# Mutating a nanobody against a Nakamurella exonuclease

The target is an exonuclease from Nakamurella, or possibly one domain of it: MRADLPGARTRAEQFDQAVLDAAAEMELRWPKDIASIDFAVDDVPPVPAGPIVPHQDIVLDGGVPLTRFTPPGVDSRGRATRARIVVYRRPLELRAGDSGDLADLVAEVLAEQISAVLGGGDAG

The starting nanobody, numbered sequentially along its chain: QVQLQESGGGSVQAGGSLKLSCAASGRPSSFDDIGWFRQAPGQDREFVATINEIGPEFYADSVKGRFTISRDNAKNTGYLQMNSLKPEDTAVYYCAAFEKILIGLHDFDGYWGQGTQVTVSS

Predicted starting complex, target first:
Amino acid sequence: MRADLPGARTRAEQFDQAVLDAAAEMELRWPKDIASIDFAVDDVPPVPAGPIVPHQDIVLDGGVPLTRFTPPGVDSRGRATRARIVVYRRPLELRAGDSGDLADLVAEVLAEQISAVLGGGDAG
Amino acid sequence: QVQLQESGGGSVQAGGSLKLSCAASGRPSSFDDIGWFRQAPGQDREFVATINEIGPEFYADSVKGRFTISRDNAKNTGYLQMNSLKPEDTAVYYCAAFEKILIGLHDFDGYWGQGTQVTVSS
């Protein structure tokens, strides 16, 4: 039997940790503005009914959502929900290629989504 | 165990104002967010406004500029000032209280009040 591998997180656990680290960085950067925003992870974005047009609530790569902001609402089970940013794992893993770049990419995309939602980032 | 008590509902003519209150009790001294949702007859319940304990606010597009949410953290009470009311605002208004969800958890756990009727006549 092989001994346990050093640092034996699954890819999903590594992604979750990258999102946690990025969220902590965002809280330092925008502490008041994102206090009401939950961060969530999903594997893939929903299949769209048609082309996704650019929108401040979605960060896209080649027409594929990387993140999505959802305002407070009511879910399909009738539960109240807070504002959320959902981060999509598979598209980000594909864009990053190697897992070593993934943490930086997650932080960049989260910052882009938060800036778009707040409308308060410096204009390039 | 958690109890949310709404008050301030009633009937007004279009263009009028009402102020709703939501007092929360029975849990830790505060919630991260307090919010308002509404349900008109034959419709799904919909988001109206939320406010975080340190200030951030969200509003549905249909009420922006007309409704103002606020809270008094010492009283653990949220308020919804509703101005320029329209017949379309007629609904049962529900208070909700929220705790922040940890990253990686997809389930959400919030609490509902019993609702208060708002009726806006033309």

Every structure and outcome here comes from computational prediction of the binding interface, and none is measured.

## Design 1: P56E

Q: Is the P56E nanobody predicted to bind the target more tightly than its parent, the starting design?

A: No, predicted binding is far weaker. In the parent, P56 of CDR2 rests against D33 in a target loop, while the mutant cannot be placed reliably. Glutamate brings a negative charge toward that aspartate and removes proline's restraint on the backbone. Either could hurt.

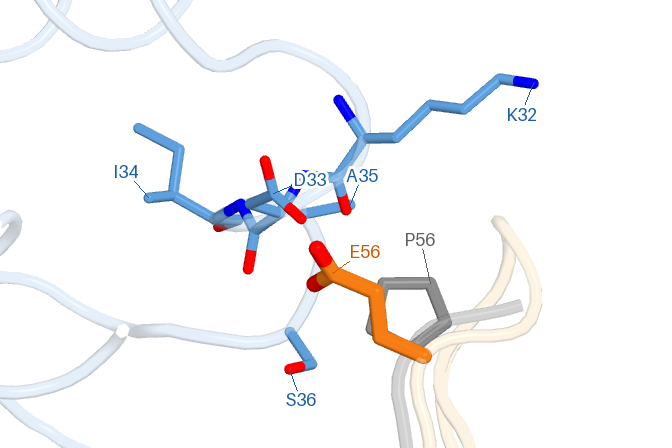
P56E laid onto the parent's pose near target residues K32 to S36, with the old side chain gray, the new one orange and the target's residues blue. These views use one predicted model apiece and draw its polar contacts as dashes; the text follows the consensus of the predictions, so the two can differ.

## Design 2: I54G

Q: Does I54G leave predicted binding better or worse than the parent's?

A: Worse. I54, also in CDR2, lies against the target's K32 and A35. The mutant has no dependable pose, but glycine leaves no side chain to cover that patch and probably makes the loop floppier.

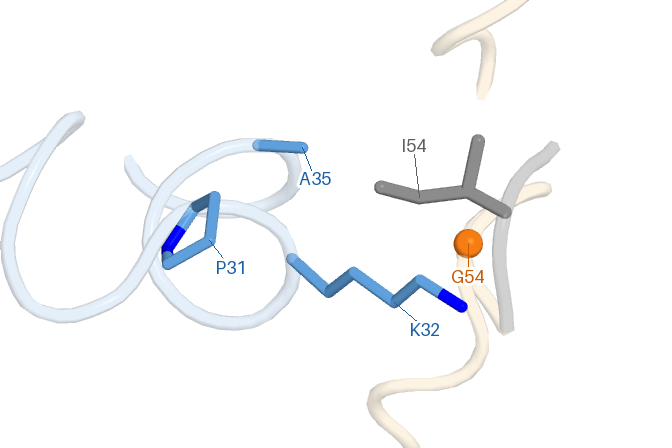
I54G beside target residues P31, K32 and A35.

## Design 3: P56H

Q: Is P56H tolerated without loss of predicted affinity?

A: No, the predicted loss is large. Proline's contact with the target's D33 gives way to an uncertain binding mode. Histidine carries no negative charge, so repulsion cannot be the whole story at this position. Losing the compact, rigid proline is a likelier common cause.

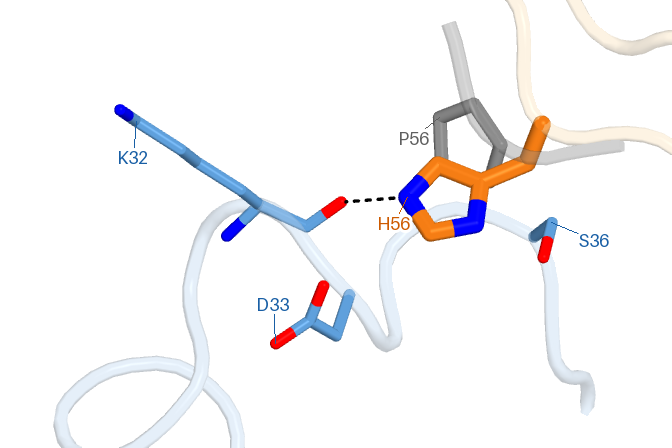
P56H with target residues K32, D33 and S36.

## Design 4: N52Y

Q: Should we expect tighter binding from N52Y than from the parent?

A: No, we should expect much weaker binding. N52 in CDR2 hydrogen-bonds to the backbone of the target's A35 and nestles against A35 and S36. Tyrosine can donate a hydrogen bond too, but from the end of a long ring that is probably ill suited to so close a partner. The model finds no convincing arrangement for it.

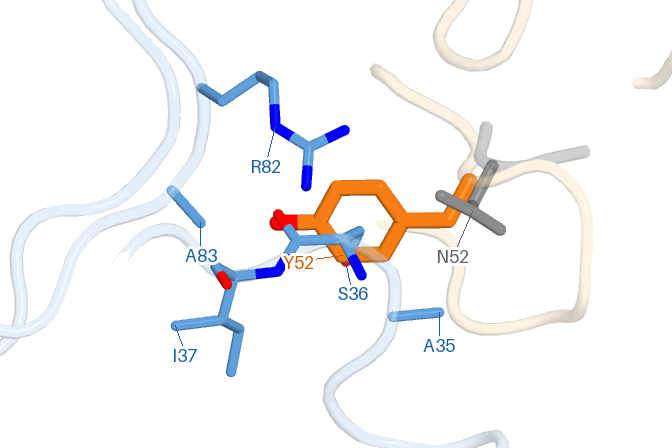
N52Y laid onto the parent's pose near target residues A35, S36 and R82.

## Design 5: F58Y

Q: Does the modelled binding get better or worse with F58Y?

A: Worse. F58 of CDR2 sits against a nonpolar patch formed by the target's F69, P72 and A83. Tyrosine adds only a hydroxyl, yet the pose becomes unreliable. The patch may offer that polar group neither room nor a partner.

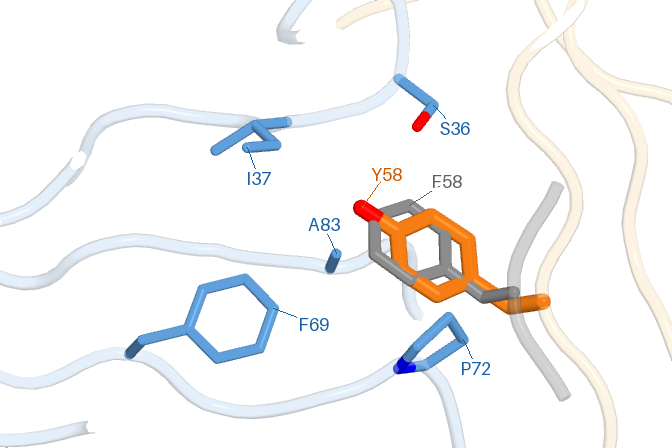
F58Y among target residues F69, P72 and A83.

## Design 6: I54W

Q: Can the nanobody take I54W and keep its predicted affinity?

A: No, predicted affinity falls sharply. Isoleucine touches the target's K32 and A35, whereas tryptophan yields no trustworthy contacts. With both glycine and tryptophan faring worse, this spot seems to favor a hydrophobic side chain of medium size.

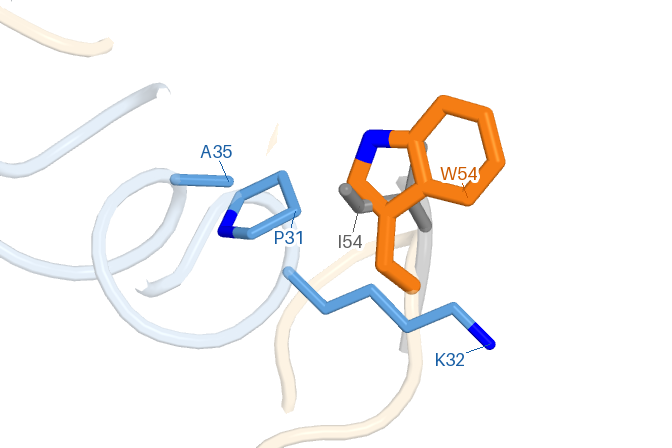
I54W next to target residues P31, K32 and A35.

## Design 7: N52I

Q: Is N52I computed to grip the target more tightly than the parent does?

A: No, computed binding is far weaker, and the pose is uncertain. Isoleucine is closer to asparagine in size than tyrosine is, but its side chain cannot hydrogen-bond to the backbone of the target's A35. Covering that polar backbone with hydrocarbon is probably costly.

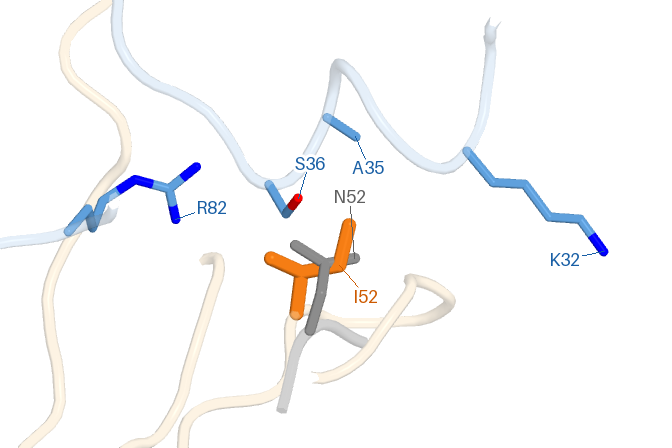
N52I near target residues K32, A35, S36 and R82.

## Design 8: F58G

Q: Which way does F58G move predicted binding, better or worse?

A: Much worse. Glycine removes the ring that meets the target's F69, P72 and A83, and no reliable complex emerges. Removing the ring costs more than adding a hydroxyl to it, which suggests that this hydrophobic contact is an important anchor.

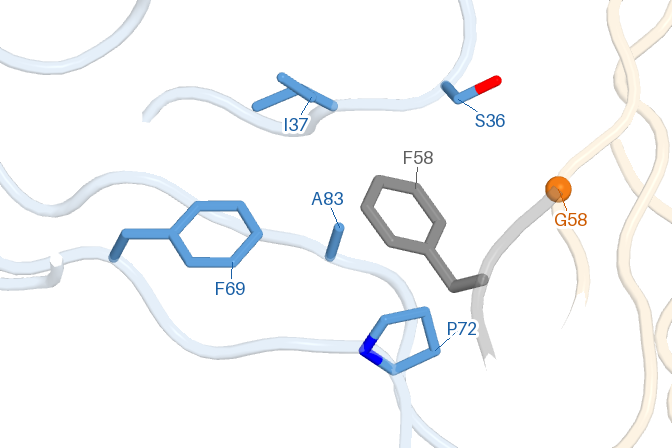
F58G facing target residues F69, P72 and A83.

## Design 9: F98Y

Q: Is predicted affinity preserved with F98Y?

A: No, it drops a long way. F98 in CDR3 lies along the target's A80, T81 and R82, where a strand runs into a loop. The mutant's placement is too uncertain to read, but a hydroxyl on the tip of a rigid ring may be hard to accommodate here.

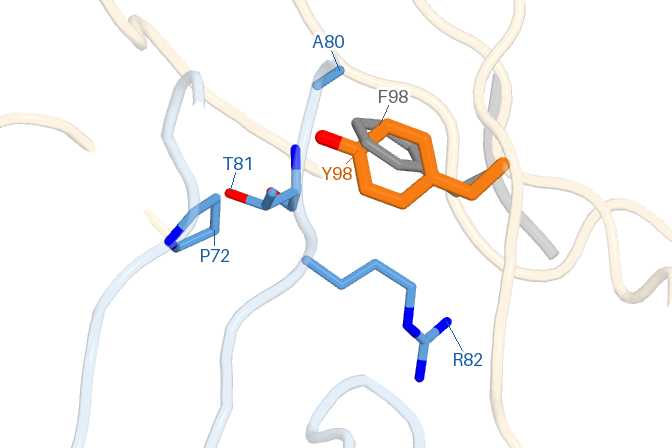
F98Y laid onto the parent's pose beside target residues A80, T81 and R82.

## Design 10: N52L

Q: Does the model have N52L binding more tightly than the parent?

A: No, modelled binding is far weaker, with no credible pose. Leucine branches at the same carbon as asparagine and roughly copies its shape, but lacks the amide. That points to the hydrogen bond with the target's A35 backbone as the likely reason asparagine suits this site.

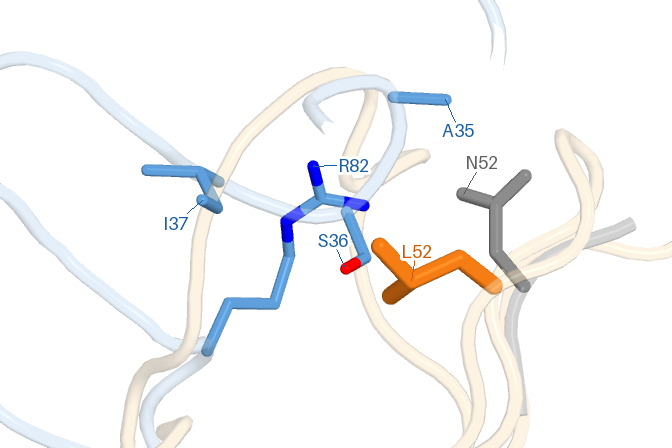
N52L laid onto the parent's pose near target residues A35, S36 and I37.

## Design 11: P56Y

Q: Is binding expected to be better or worse after P56Y?

A: Far worse. A large aromatic group replaces the small ring that touches the target's D33, and the model cannot settle on a binding mode. Whatever extra surface tyrosine offers apparently fails to make up for proline's shape and stiffness.

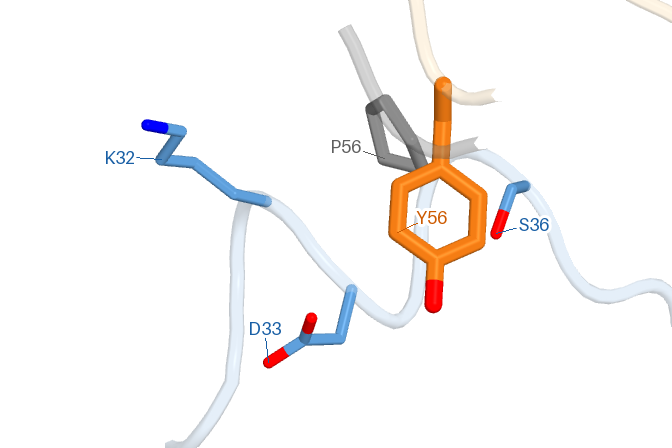
P56Y alongside target residues K32, D33 and S36.

## Design 12: P56V

Q: Does P56V come without a cost in predicted affinity?

A: No, the predicted cost is large. Valine is nonpolar and about the size of proline, yet the contact with the target's D33 again gives way to an unreliable pose. Charge and bulk explain little here, so the backbone geometry that proline imposes on CDR2 looks like the important feature.

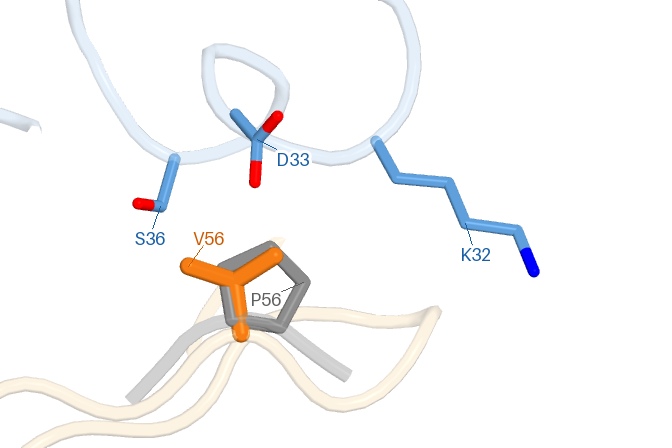
P56V laid onto the parent's pose near target residues K32, D33 and S36.

## Design 13: I103F

Q: Is I103F predicted to tighten binding relative to the parent?

A: No, predicted binding is weaker. I103 in CDR3 touches L20 on a target helix and F39 on a strand. Phenylalanine keeps F39 but trades L20 for A23, and the nanobody's I101 stops resting against the target's D38.

The nanobody's K100 also loses its unfavorable closeness to the target's R82, a like charge, but that relief is apparently not enough. The larger ring may nudge CDR3 out of a snugger fit.

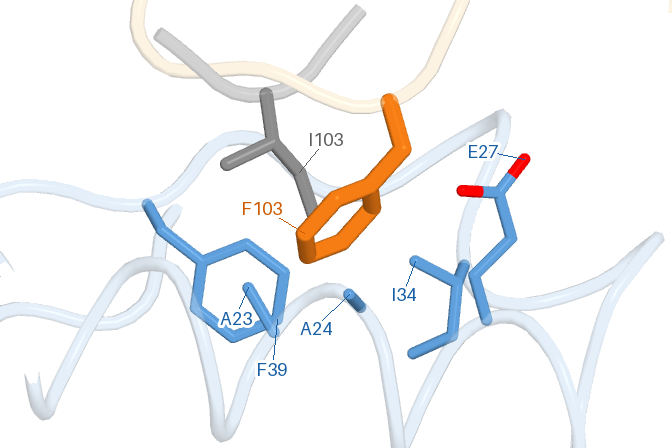
I103F near target residues A23, E27 and F39, with the parent laid onto the mutant's pose.

## Design 14: G110S

Q: Does G110S make for better or worse predicted binding than the parent's?

A: Better. G110 in CDR3 has no consistent contact with the target. Serine reaches the target's A80, sitting against it and hydrogen-bonding to its backbone. A small polar side chain is well suited to an available backbone group on a strand, since it adds a bond with little bulk.

The salt bridges shift too: the nanobody's D32 gains one with the target's R82, while its D107 loses one with the target's R79. The new hydrogen bond is a plausible source of the gain, though the rearrangement may contribute. G110S becomes the parent.

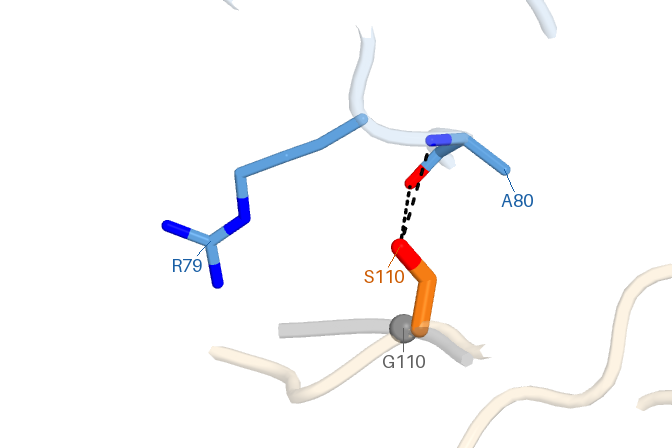
G110S beside target residues R79 and A80.

## Design 15: F98M

Q: Is F98M tolerated in the G110S parent without loss of predicted affinity?

A: Yes, and predicted affinity even improves. Methionine keeps phenylalanine's contacts with the target's A80 and R82 but gives up T81. The salt bridge between the nanobody's D32 and the target's R82 also disappears.

These losses do not explain an improvement. One possibility is that a slender, flexible hydrophobic chain settles against this stretch more comfortably than a rigid ring. F98M is carried forward, making the parent F98M/G110S.

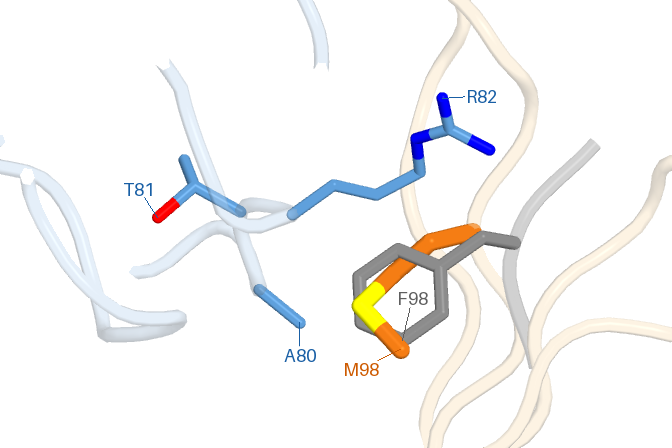
F98M against target residues A80, T81 and R82.

## Design 16: P56V

Q: Added to F98M/G110S, is P56V expected to bind more tightly than that parent?

A: No, it is expected to bind more weakly. In this parent, P56 touches the target's K32 and D33, and valine leaves both for S36. The nanobody's N52 loses its hydrogen bond and contact with the target's A35, and its F58 loses a contact that this parent makes with the target's I37.

One mutation thus disturbs neighbors on both sides, supporting the idea that proline holds CDR2 in shape.

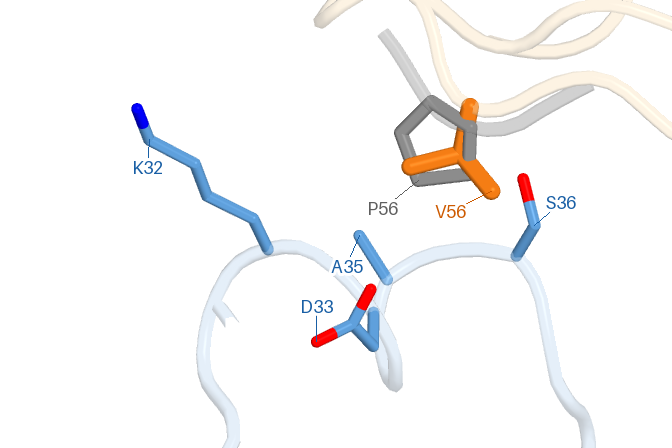
P56V in the F98M/G110S background, near target residues K32, D33, A35 and S36.

## Design 17: I101P

Q: Better or worse: what is the predicted effect of I101P on binding?

A: Worse. I101 in CDR3 leans on the target's strand residue D38 and hydrogen-bonds to it through the nanobody's backbone. Proline still touches D38, but the bond is gone, as is a contact that the parent's I103 makes with the target's V19. Proline has no backbone NH to donate and restricts the loop's conformation, either of which could account for the lost bond.

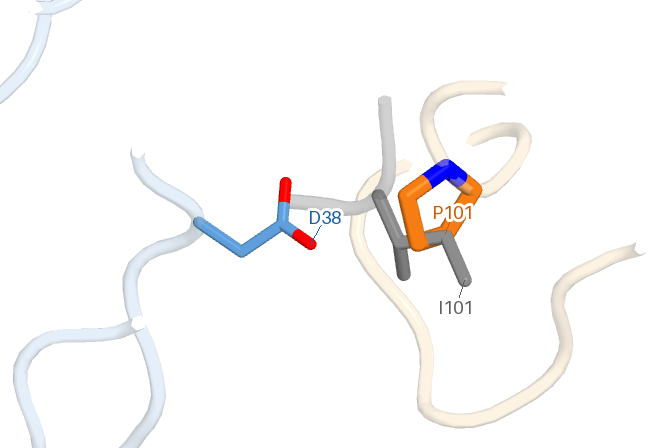
I101P next to target residue D38.

## Design 18: M98Y

Q: Does predicted affinity hold up under M98Y?

A: No, it is predicted to fall steeply. Tyrosine keeps methionine's contacts with the target's A80 and R82 and adds T81, but the rest of CDR3 suffers. The nanobody's K100 loses its salt bridge with the target's E27 and its contact with R82, and I101 loses its backbone hydrogen bond to the target's D38.

Tyrosine fares poorly here in both backgrounds, perhaps because making room for it displaces the loop. F98M/G110S remains the parent.

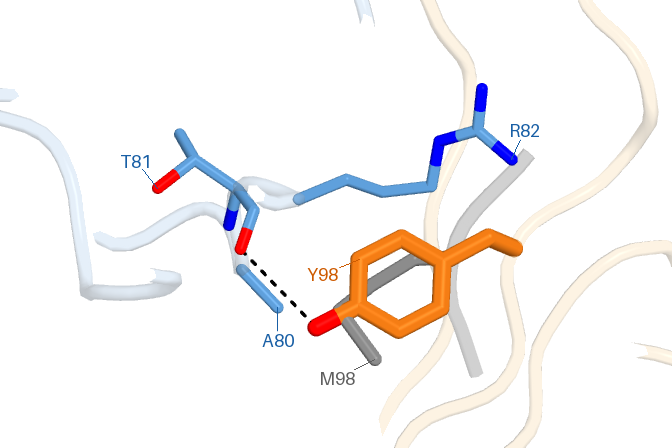
M98Y along target residues A80, T81 and R82.

## What the predictions favor

The best design overall is F98M/G110S. It is predicted to bind far better than the starting nanobody, although its modelled interface carries only moderate confidence.

Its sequence: QVQLQESGGGSVQAGGSLKLSCAASGRPSSFDDIGWFRQAPGQDREFVATINEIGPEFYADSVKGRFTISRDNAKNTGYLQMNSLKPEDTAVYYCAAMEKILIGLHDFDSYWGQGTQVTVSS

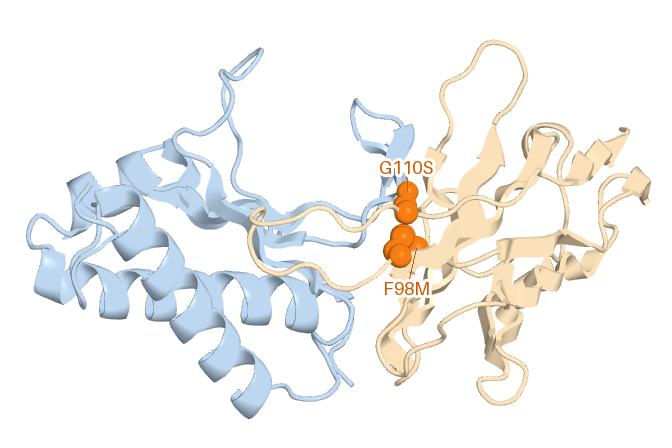
The final complex, with the target pale blue, the nanobody pale orange and the changed side chains, M98 and S110, as orange spheres.

In CDR2, the predictions favor keeping the starting residues. The target's loop from K32 to S36 is best met by asparagine at 52 for the backbone hydrogen bond, a medium hydrophobic isoleucine at 54 and a shape-setting proline at 56. The target's I37, F69, P72 and A83 suit phenylalanine's nonpolar ring at 58.

In CDR3, they favor flexible methionine at 98 against the target's A80 and R82, and a small hydrogen-bonding serine at 110 for the A80 backbone. Isoleucine at 101 retains the backbone bond to the target's D38, and isoleucine at 103 fits against its V19, L20 and F39.

Other positions carry the modelled interface but are untested by mutation. The nanobody's D33 and K100 form salt bridges with the target's R82 and E27, respectively. Its F37, R45, F47, T50 and W112 together cover the target's P72 to V74 and A80, with W112 also bonding to the G78 backbone.

The predictions argue against tyrosine at 58 or 98, larger rings at 54 or 103, glycine at 54 or 58, and proline at 101. They are especially unfavorable to the replacements tried for N52 and P56. On this target, they favor modest side chains that preserve or add backbone hydrogen bonds over extra bulk.